Arginine dominates this site on ribosomal protein eL18 from Pyrobaculum aerophilum, recurring alongside lysine across a mostly helical surface. The binder is an antibody Fv. All structures and binding effects here are computed from modelled interfaces rather than measured.

Target sequence: MPPNPTGPTNSQLRMLARFLRKAARANSASIWRVVAEFVEKPRRQRVIVNVGKLNRVAKEGDVVVVPGKLLAGGQLNKKIIVAAVKISPKAARKVIEAGGEVLTIPELVRKYPRGSGVRIVI

Starting binder: VH: EVQLVQSGAEVKKPGESLKISCKGSGYPFADYYIGWVRQMPGKGLEWMGIIHPGDSYTRYSPSFQGQVTISADKSITTAYLQWSSLKASDTAMYYCARYTNSFTPSYWGQGTLVTVSS VL: DIVMTQTPLSSPVTLGQPASISCRSSQSLVDEFGNNELSWLQQRPGQPPRLLIYDASTRFSGVPDRFSGSGAGTDFTLKISRVEAEDVGVYYCMQNMAKPQTFGGGTKVEIK

The two are predicted to dock like this:
């Protein structure tokens, strides 16, 4: 992975990316490095995902990380555990109403440190 | 408050088995690594290994691989360090510690003194 | 294994005066993203170790500001700006860059 010289983020995104890269090494889990790379992208390249996409690509019971913004577009009728950099209030409600759970990315990493079974959705 | 309470001191003979415990409270036990550290009398600290109680992922220092077993029972929020056959050289203080989000040992148990003598 | 070397082995200090402890690693503790994976621990007589500093320079919660860490790469320093009676004990550096995690041999701080 080359350096990202044009992609400084606000302090919160920089701290999150640092945490993820540290977690990747500490947990021997390359998935967190991949998530960090997406989080470090310049604003114009940042990930935006609607819940409708989660419904299409995830299976019931899946654990999903969105390395960007999760928005409420579409329907979600599968029980999933999802973490994202930012989740709109309406998207969060749709996840919970489908029986799922919303976590912060650091919470997800602590619960699934090896990233086993965690899917990245972009 | 985060607490780690270790089992009491042990006096054993060479060849005996032993399992010492570290009970965590005040935090989500299954979500944080527990590490074990040995300190021989008058000596410094030695990292023995770590366990993530949530998925039982365990790593040992090469010096202790095959010499001890690290385990955890998340239902009673307890981590364990176990020997199948103690040696006199196992005489030491043994500490458990909970790791932080920065992956360093921050909260320590009070220690369990193990004395192995013939 | 990454070898950690501390100096001095013993640091007798007059109350109220500064103390400085050095730690050197056999390999760089900075990763490609700028993290310095070095911690400092304090062990008071008869007590378990206590985390003081992580990430080379960040004080852990509840640690007095008279403790400061500095350095990068392979060379690190712990400073106590004004030594107090409660600071007596053995200080260890510890690296988190590689497993097994390893400690320095310790530096005993005592009041002369």
């Amino acid at each position: 992975m080359p350096p990202n010289p044009t992609g400084p983020t606000n302090s919160q995104l920089r701290m999150l990316a640092r945490f993820l890269r540290k977690a990747a090494r500490a947990n021997s889990a390359s998935i967190w490095r991949v998530v960090a790379e997406f989080v470090e992208k310049p604003r114009r390249q940042r990930v935006i995902v609607n819940v409708g996409k989660l419904n299409r690509v995830a299976k019931e019971g899946d654990v999903v990380v969105v390395p960007g913004k999760l928005l409420a577009g579409g329907q979600l009728n599968k029980k999933i555990i999802v973490a994202a950099v930012k989740i709109s209030p309406k998207a969060a409600r749709k996840v919970i109403e489908a029986g799922g759970e919303v976590l912060t990315i650091p919470e997800l990493v602590r619960k699934y440190p090896r990233g086993s079974g965690v899917r990245i959705v972009i | 408050e985060v607490q780690l309470v270790q089992s009491g001191a042990e006096v054993k003979k060479p060849g005996e088995s032993l399992k010492i415990s570290c009970k965590g409270s005040g935090y989500p036990f299954a979500d944080y690594y527990i590490g074990w550290v040995r300190q021989m009398p008058g000596k410094g600290l030695e990292w023995m290994g770590i366990i993530h109680p949530g998925d039982s992922y365990t790593r040992y220092s090469p010096s202790f691989q095959g010499q001890v077993t690290i385990s955890a029972d998340k239902s009673i929020t307890t981590a364990y360090l176990q020997w199948s056959s103690l040696k006199a050289s196992d005489t030491a203080m043994y500490y458990c510690a909970r790791y932080t989000n920065s992956f360093t040992p921050s909260y320590w148990g009070q220690g369990t003194l193990v004395t192995v003598s013939s | 294994d990454i070898v950690m070397t501390q100096t001095p082995l013993s640091s007798p200090v007059t109350l109220g005066q500064p103390a400085s402890i050095s730690c050197r690693s056999s390999q760089s503790l900075v990763d490609e993203f700028g993290n310095n994976e070095l911690s400092w621990l304090q062990q008071r007589p008869g007590q378990p170790p206590r985390l003081l500093i992580y990430d080379a320079s960040t004080r852990f919660s509840g640690v007095p500001d008279r403790f400061s860490g500095s350095g990068a790469g392979t060379d690190f320093t712990l400073k106590i700006s004004r030594v107090e009676a409660e600071d007596v004990g053995v200080y260890y550096c510890m690296q988190n860059m590689a497993k097994p995690q390893t400690f320095g041999g310790g530096t005993k701080v005592e009041i002369k």

HC and LC mark the binder's heavy and light chains, each numbered sequentially rather than by an antibody scheme. Each design is built on and compared with the incumbent, the best so far, and its substitutions carry forward only if it takes over.

## Design 1: LC 58

Is LC Thr58→Asn affinity-enhancing, affinity-reducing or affinity-neutral?

Prediction: Affinity-neutral, so the starting binder remains the incumbent. Neither small polar side chain makes steady contact with the target from this CDR-L2 position. Elsewhere, HC Phe103 meets target Phe19 and LC Phe33 meets target Lys22, without evident benefit.

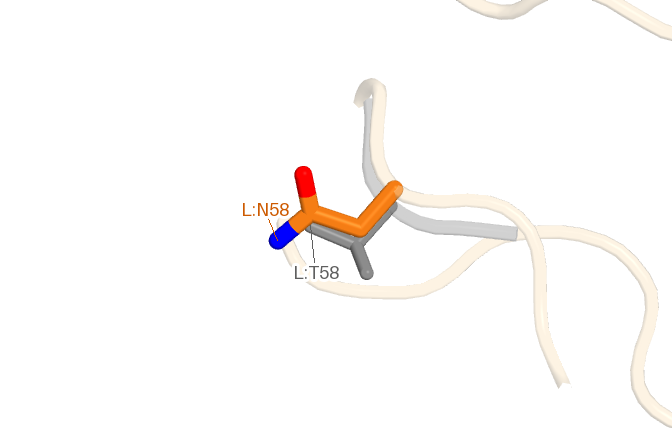
LC Thr58→Asn, with the old side chain gray and the new one orange; target residues, blue in close-ups, are too distant to appear here. Each close-up shows one of several predicted models, with close polar atoms joined by dashes; some don't hold up in repeat predictions, and the text doesn't count them.

## Design 2: HC 57

Gain, loss or no change from HC Tyr57→Asp?

Prediction: Loss, and tyrosine stays. Its ring in CDR-H2 rests against target Arg114. Aspartate offers an opposite charge but removes the flat surface that arginine often favors. That may be the cost, though this design cannot be placed reliably enough to tell.

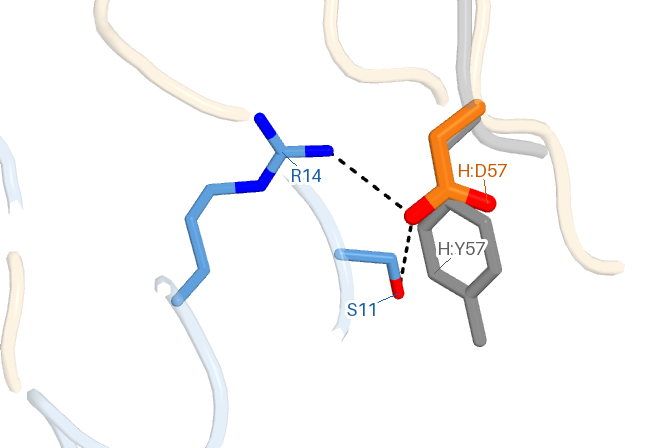
HC Tyr57→Asp with target Ser11 and Arg14, the old binder overlaid on the new pose.

## Design 3: LC 33

Is LC Phe33→Asp worth making?

Prediction: Probably, yes. A large gain in binding is expected, and this design becomes the incumbent. Phenylalanine in CDR-L1 lies against target Arg21; aspartate keeps that contact, adds a salt bridge to it and also touches target Arg18. Charge pairing seems to suit this basic patch better than a hydrophobic ring, even though LC Asn35 no longer packs against Arg18 and LC Asp55 loses its salt bridge there.

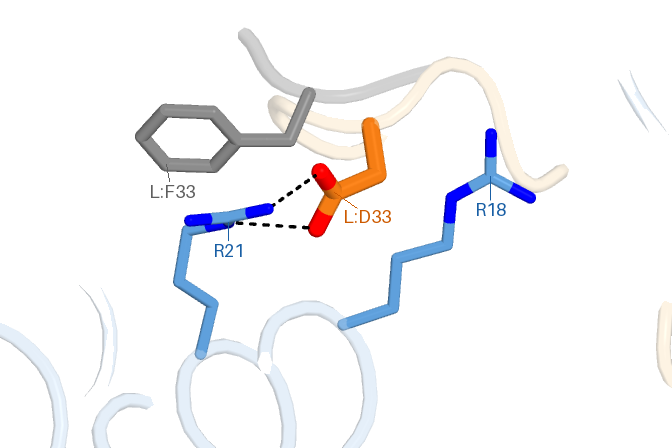
LC Phe33→Asp with target Arg18 and Arg21.

## Design 4: LC 55

Would the binder bind better or worse after LC Asp55→Trp?

Prediction: Far worse, apparently, so aspartate stays. In CDR-L2 it forms a salt bridge with target Lys22, whereas tryptophan finds no steady partner. HC Asp31 also loses its bridge to target Lys111, and HC Tyr32 and HC His52 lose contacts with target Arg110. Removing the charge and adding bulk may shift the whole interface, a cost that new contacts with target Ala26, Ser28 and Arg114 do not repay.

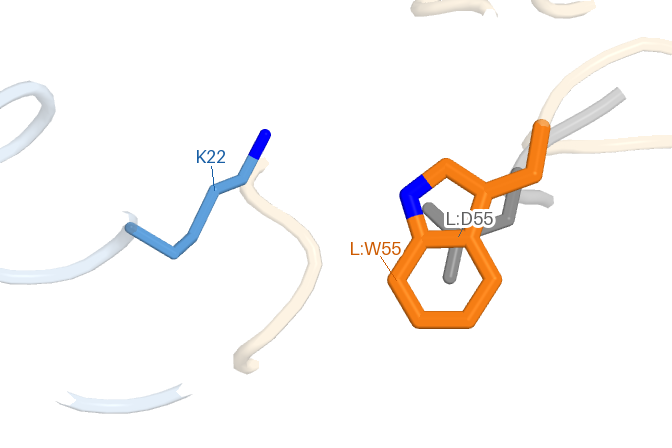
LC Asp55→Trp with target Lys22.

## Design 5: HC 57

What's the binding verdict on HC Tyr57→Asp, now with LC Asp33 present?

Prediction: Unfavorable, with weaker binding expected, and the incumbent stands. This time aspartate touches target Arg114 and forms a salt bridge with it, while HC Arg59 gains hydrogen bonds to the target backbone. However, LC Asp31 loses its bridge to target Arg25, and LC packing against target Arg21 and Arg25 diminishes. An attractive local charge pair seems to come at the expense of the wider fit.

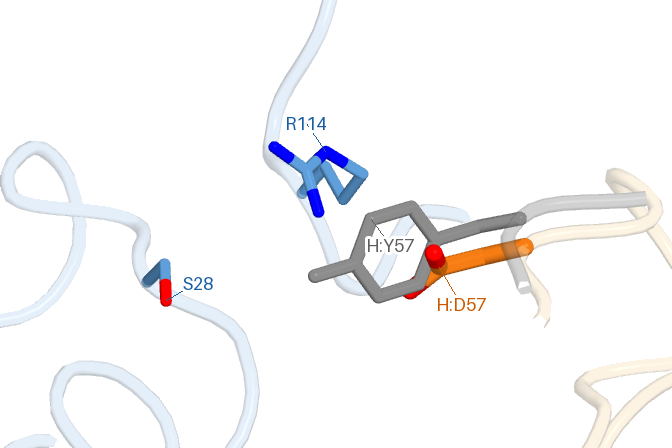
HC Tyr57→Asp with target Ser28 and Arg114.

## Design 6: HC 31

True or false: would HC Asp31→Glu boost affinity for the target?

Prediction: False; computed affinity stays about level, and aspartate is retained. This CDR-H1 residue already forms a salt bridge with target Lys111. The longer glutamate lies against and bridges both Lys111 and target Arg110, while LC Met97 loses its packing against target Arg25. Either acid appears adequate here.

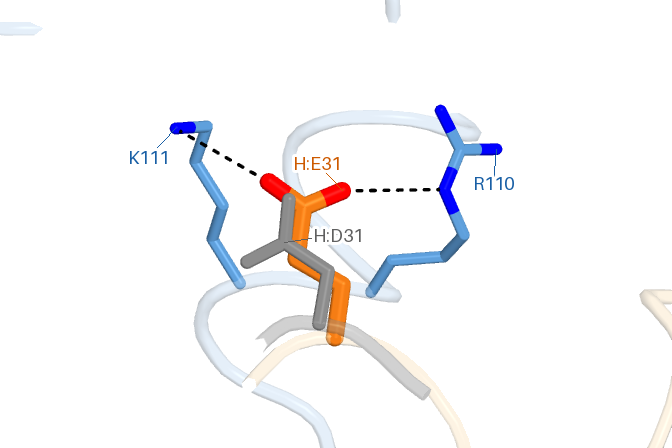
HC Asp31→Glu with target Arg110 and Lys111.

## Design 7: HC 57, HC 103 and LC 37

How would you categorise HC Tyr57→Gln + HC Phe103→Arg + LC Glu37→Ser: affinity-enhancing, affinity-reducing or affinity-neutral?

Prediction: Strongly affinity-reducing, and none is kept. In the incumbent, HC Tyr57 contacts target Arg114, HC Phe103 in CDR-H3 nestles against target Lys22, Ala23 and Ala26, and LC Glu37 in CDR-L1 forms salt bridges with target Lys22 and Arg25. The new design has no dependable modelled placement. Losing rings and an acid while adding positive charge plausibly suits this basic site poorly, but the effects cannot be separated.

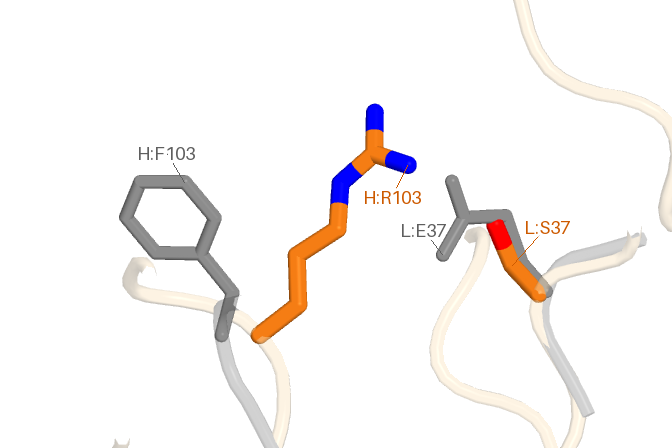
HC Phe103→Arg + LC Glu37→Ser, the old binder overlaid on the new pose, with no target residue in drawing range.

## Design 8: HC 57, LC 37 and LC 97

Gain, loss or no change from HC Tyr57→Asp + LC Glu37→Ala + LC Met97→Arg?

Prediction: A large loss, leaving the incumbent in place. LC Met97 in CDR-L3 normally lies along target Arg25 and hydrogen-bonds to it through the backbone. Arginine there might repel Arg25, especially with the LC Glu37 charge gone. The new contacts are too uncertain to confirm this, and HC Tyr57→Asp is already unfavorable alone.

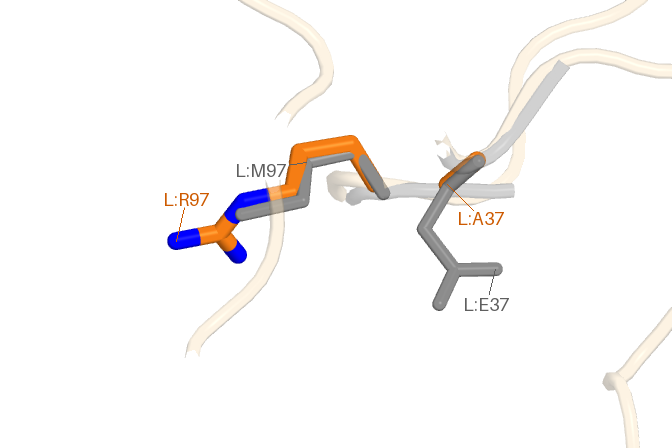
LC Glu37→Ala + LC Met97→Arg, the old binder overlaid on the new pose, with no target residue in drawing range.

## Design 9: LC 97

Is LC Met97→Leu worth making?

Prediction: Not for binding; no real change is expected, and methionine stays. Leucine preserves both the packing and the backbone hydrogen bond with target Arg25, suggesting that a similar hydrophobic side chain can do the same job. Elsewhere, HC hydrogen bonds to target Arg110 and Ser28 appear as other LC contacts with Arg25 fade.

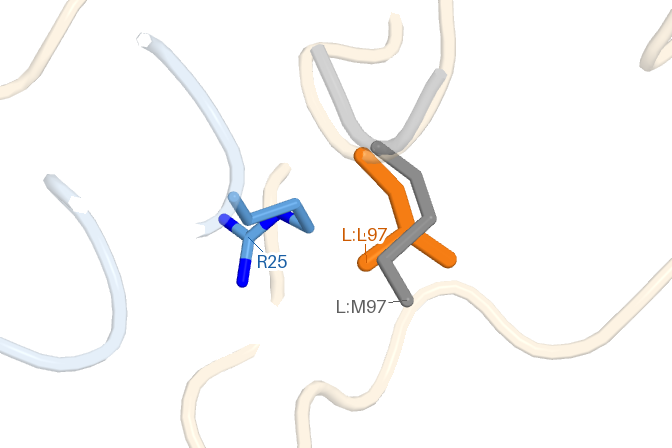
LC Met97→Leu with target Arg25.

## Design 10: HC 32

Would the binder bind better or worse after HC Tyr32→Glu?

Prediction: Neither; it should be similar, so the incumbent holds. Tyrosine in CDR-H1 leans on target Arg110, which glutamate only grazes despite its complementary charge. Gains elsewhere, including a salt bridge from HC Asp55 to target Arg114, may offset the missing ring.

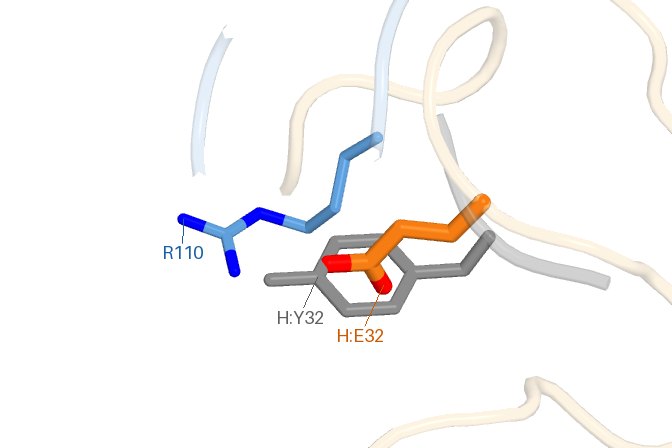
HC Tyr32→Glu with target Arg110.

## Design 11: HC 32

What's the binding verdict on HC Tyr32→Trp?

Prediction: Favorable, with stronger binding expected. HC Trp32 joins LC Asp33 in the new incumbent. Tryptophan rests against target Arg110 just as tyrosine does, so the contacts alone do not explain the gain. Its broader ring may make a better cation–π partner for the arginine.

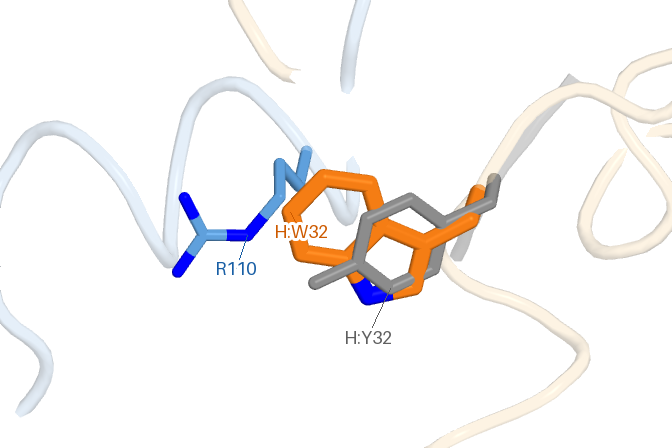
HC Tyr32→Trp with target Arg110.

## Design 12: LC 97

True or false: with HC Trp32 in place, would LC Met97→Leu boost affinity?

Prediction: False; modelled affinity again stays level, and methionine remains. Leucine still lies along target Arg25, although the backbone hydrogen bonds to Arg25 from this position and LC Asn96 disappear. Those bonds appear dispensable in this setting.

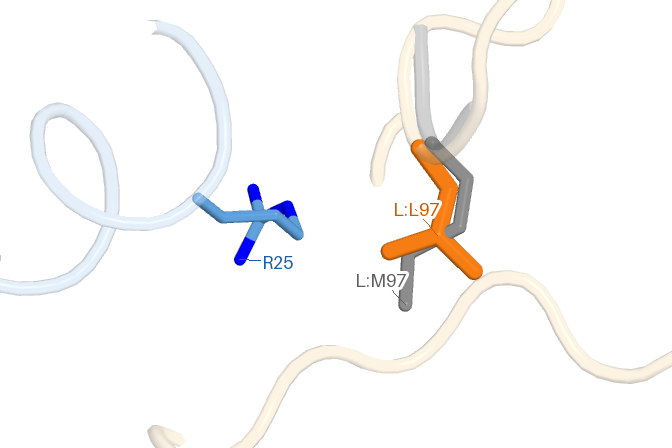
LC Met97→Leu beside target Arg25.

## Design 13: HC 57, HC 104 and LC 32

Is HC Tyr57→Asp + HC Thr104→Tyr + LC Glu32→Asp affinity-enhancing, affinity-reducing or affinity-neutral?

Prediction: Strongly affinity-reducing, and all are dropped. HC Asp57 forms a salt bridge with target Arg114, and HC Tyr104 in CDR-H3 hydrogen-bonds to target Lys22, where threonine has no steady contact. But LC Glu32 in CDR-L1 touches target Arg21 and bridges to target Arg33, and the shorter aspartate reaches neither. HC Asn101 also loses hold of target Phe19 and Arg110. Lost reach may compound the cost of replacing HC Tyr57, though the shares are unknown.

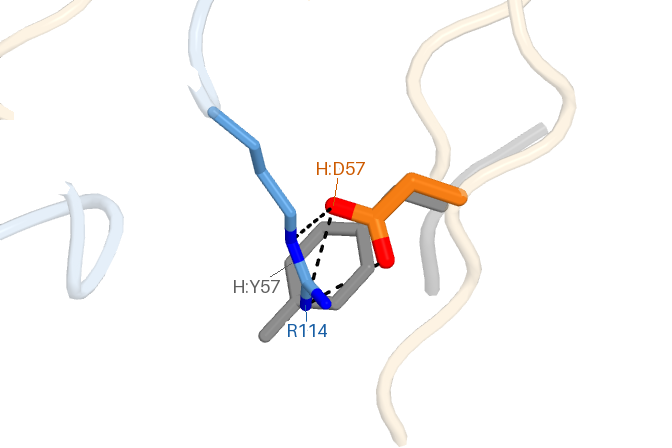
HC Tyr57→Asp with target Arg114.

## Design 14: LC 31

Gain, loss or no change from LC Asp31→Gln?

Prediction: No real change, so aspartate stays. In the incumbent, this CDR-L1 residue only brushes target Lys22 and Arg25, while glutamine settles against Arg25. Salt bridges from LC Glu32 to target Arg33 and from LC Asp33 to target Arg21 vanish, perhaps balanced by new HC hydrogen bonds to target Lys22, Ser28 and Arg114.

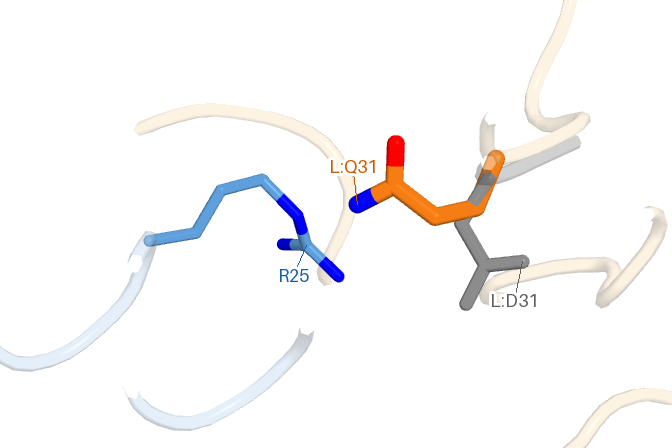
LC Asp31→Gln with target Arg25, the old binder overlaid on the new pose.

## Design 15: HC 28, HC 101 and LC 101

Is HC Pro28→Thr + HC Asn101→Asp + LC Gln101→Tyr worth making?

Prediction: Probably, yes. A gain in binding is expected, and all three carry forward. In CDR-H3, HC Asp101 keeps asparagine's contact with target Phe19 and turns its hydrogen bond to target Arg110 into a salt bridge. HC position 28 in CDR-H1 has no steady contact either way, and LC position 101 in CDR-L3 goes from none to skimming target Ala26. HC Phe103 also gains contact with target Phe19. The new charge pair is a plausible contributor, but no design isolates it.

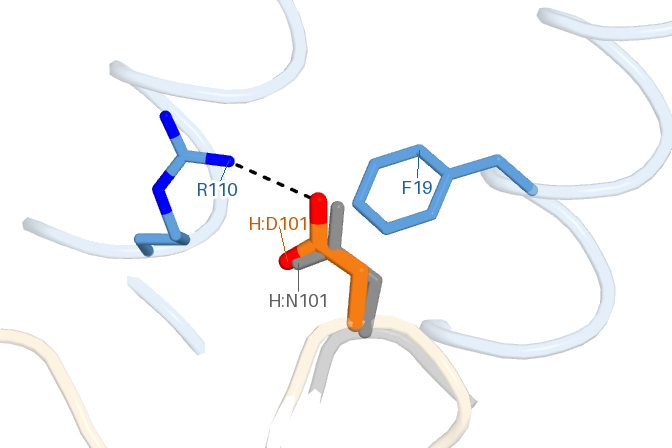
HC Asn101→Asp with target Phe19 and Arg110.

## What the target favors

Design 15 ranks highest, with a confidently modelled interface and far better predicted binding than the start. It carries HC Pro28→Thr + HC Tyr32→Trp + HC Asn101→Asp + LC Phe33→Asp + LC Gln101→Tyr.

Final binder: VH: EVQLVQSGAEVKKPGESLKISCKGSGYTFADWYIGWVRQMPGKGLEWMGIIHPGDSYTRYSPSFQGQVTISADKSITTAYLQWSSLKASDTAMYYCARYTDSFTPSYWGQGTLVTVSS VL: DIVMTQTPLSSPVTLGQPASISCRSSQSLVDEDGNNELSWLQQRPGQPPRLLIYDASTRFSGVPDRFSGSGAGTDFTLKISRVEAEDVGVYYCMQNMAKPYTFGGGTKVEIK

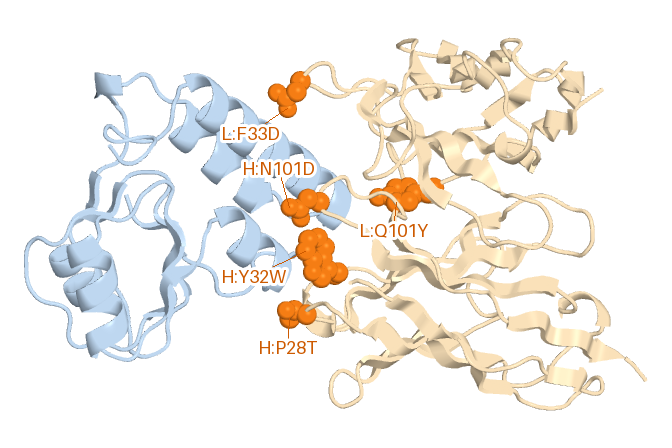
The whole final complex, with the target pale blue, the binder pale orange and side chains that differ from the start as orange spheres.

The predictions favor an acidic LC face against the target's basic stretch: LC Asp33 at target Arg18 and Arg21, LC Asp55 and LC Glu37 at target Lys22, and LC Glu32 reaching target Arg25 and Arg33. On the HC side, acids at positions 31 and 101 pair with target Lys111 and Arg110, respectively.

They also favor well-placed rings: HC Trp32 on target Arg110, HC Tyr57 on target Arg114, and HC Phe103 across target Phe19, Lys22, Ala23 and Ala26. LC position 97 accepts methionine or leucine beside target Arg25. HC Tyr33, HC His52 and LC Lys99 supply hydrogen bonds, though no design varies them.

The predictions argue against tryptophan at LC 55 and aspartate at HC 57, even when the latter forms a salt bridge. Less certainly, because the evidence comes from combined substitutions, they discourage removing the acid at LC 37, shortening it at LC 32, or placing arginine at HC 103 or LC 97 against this already positive surface.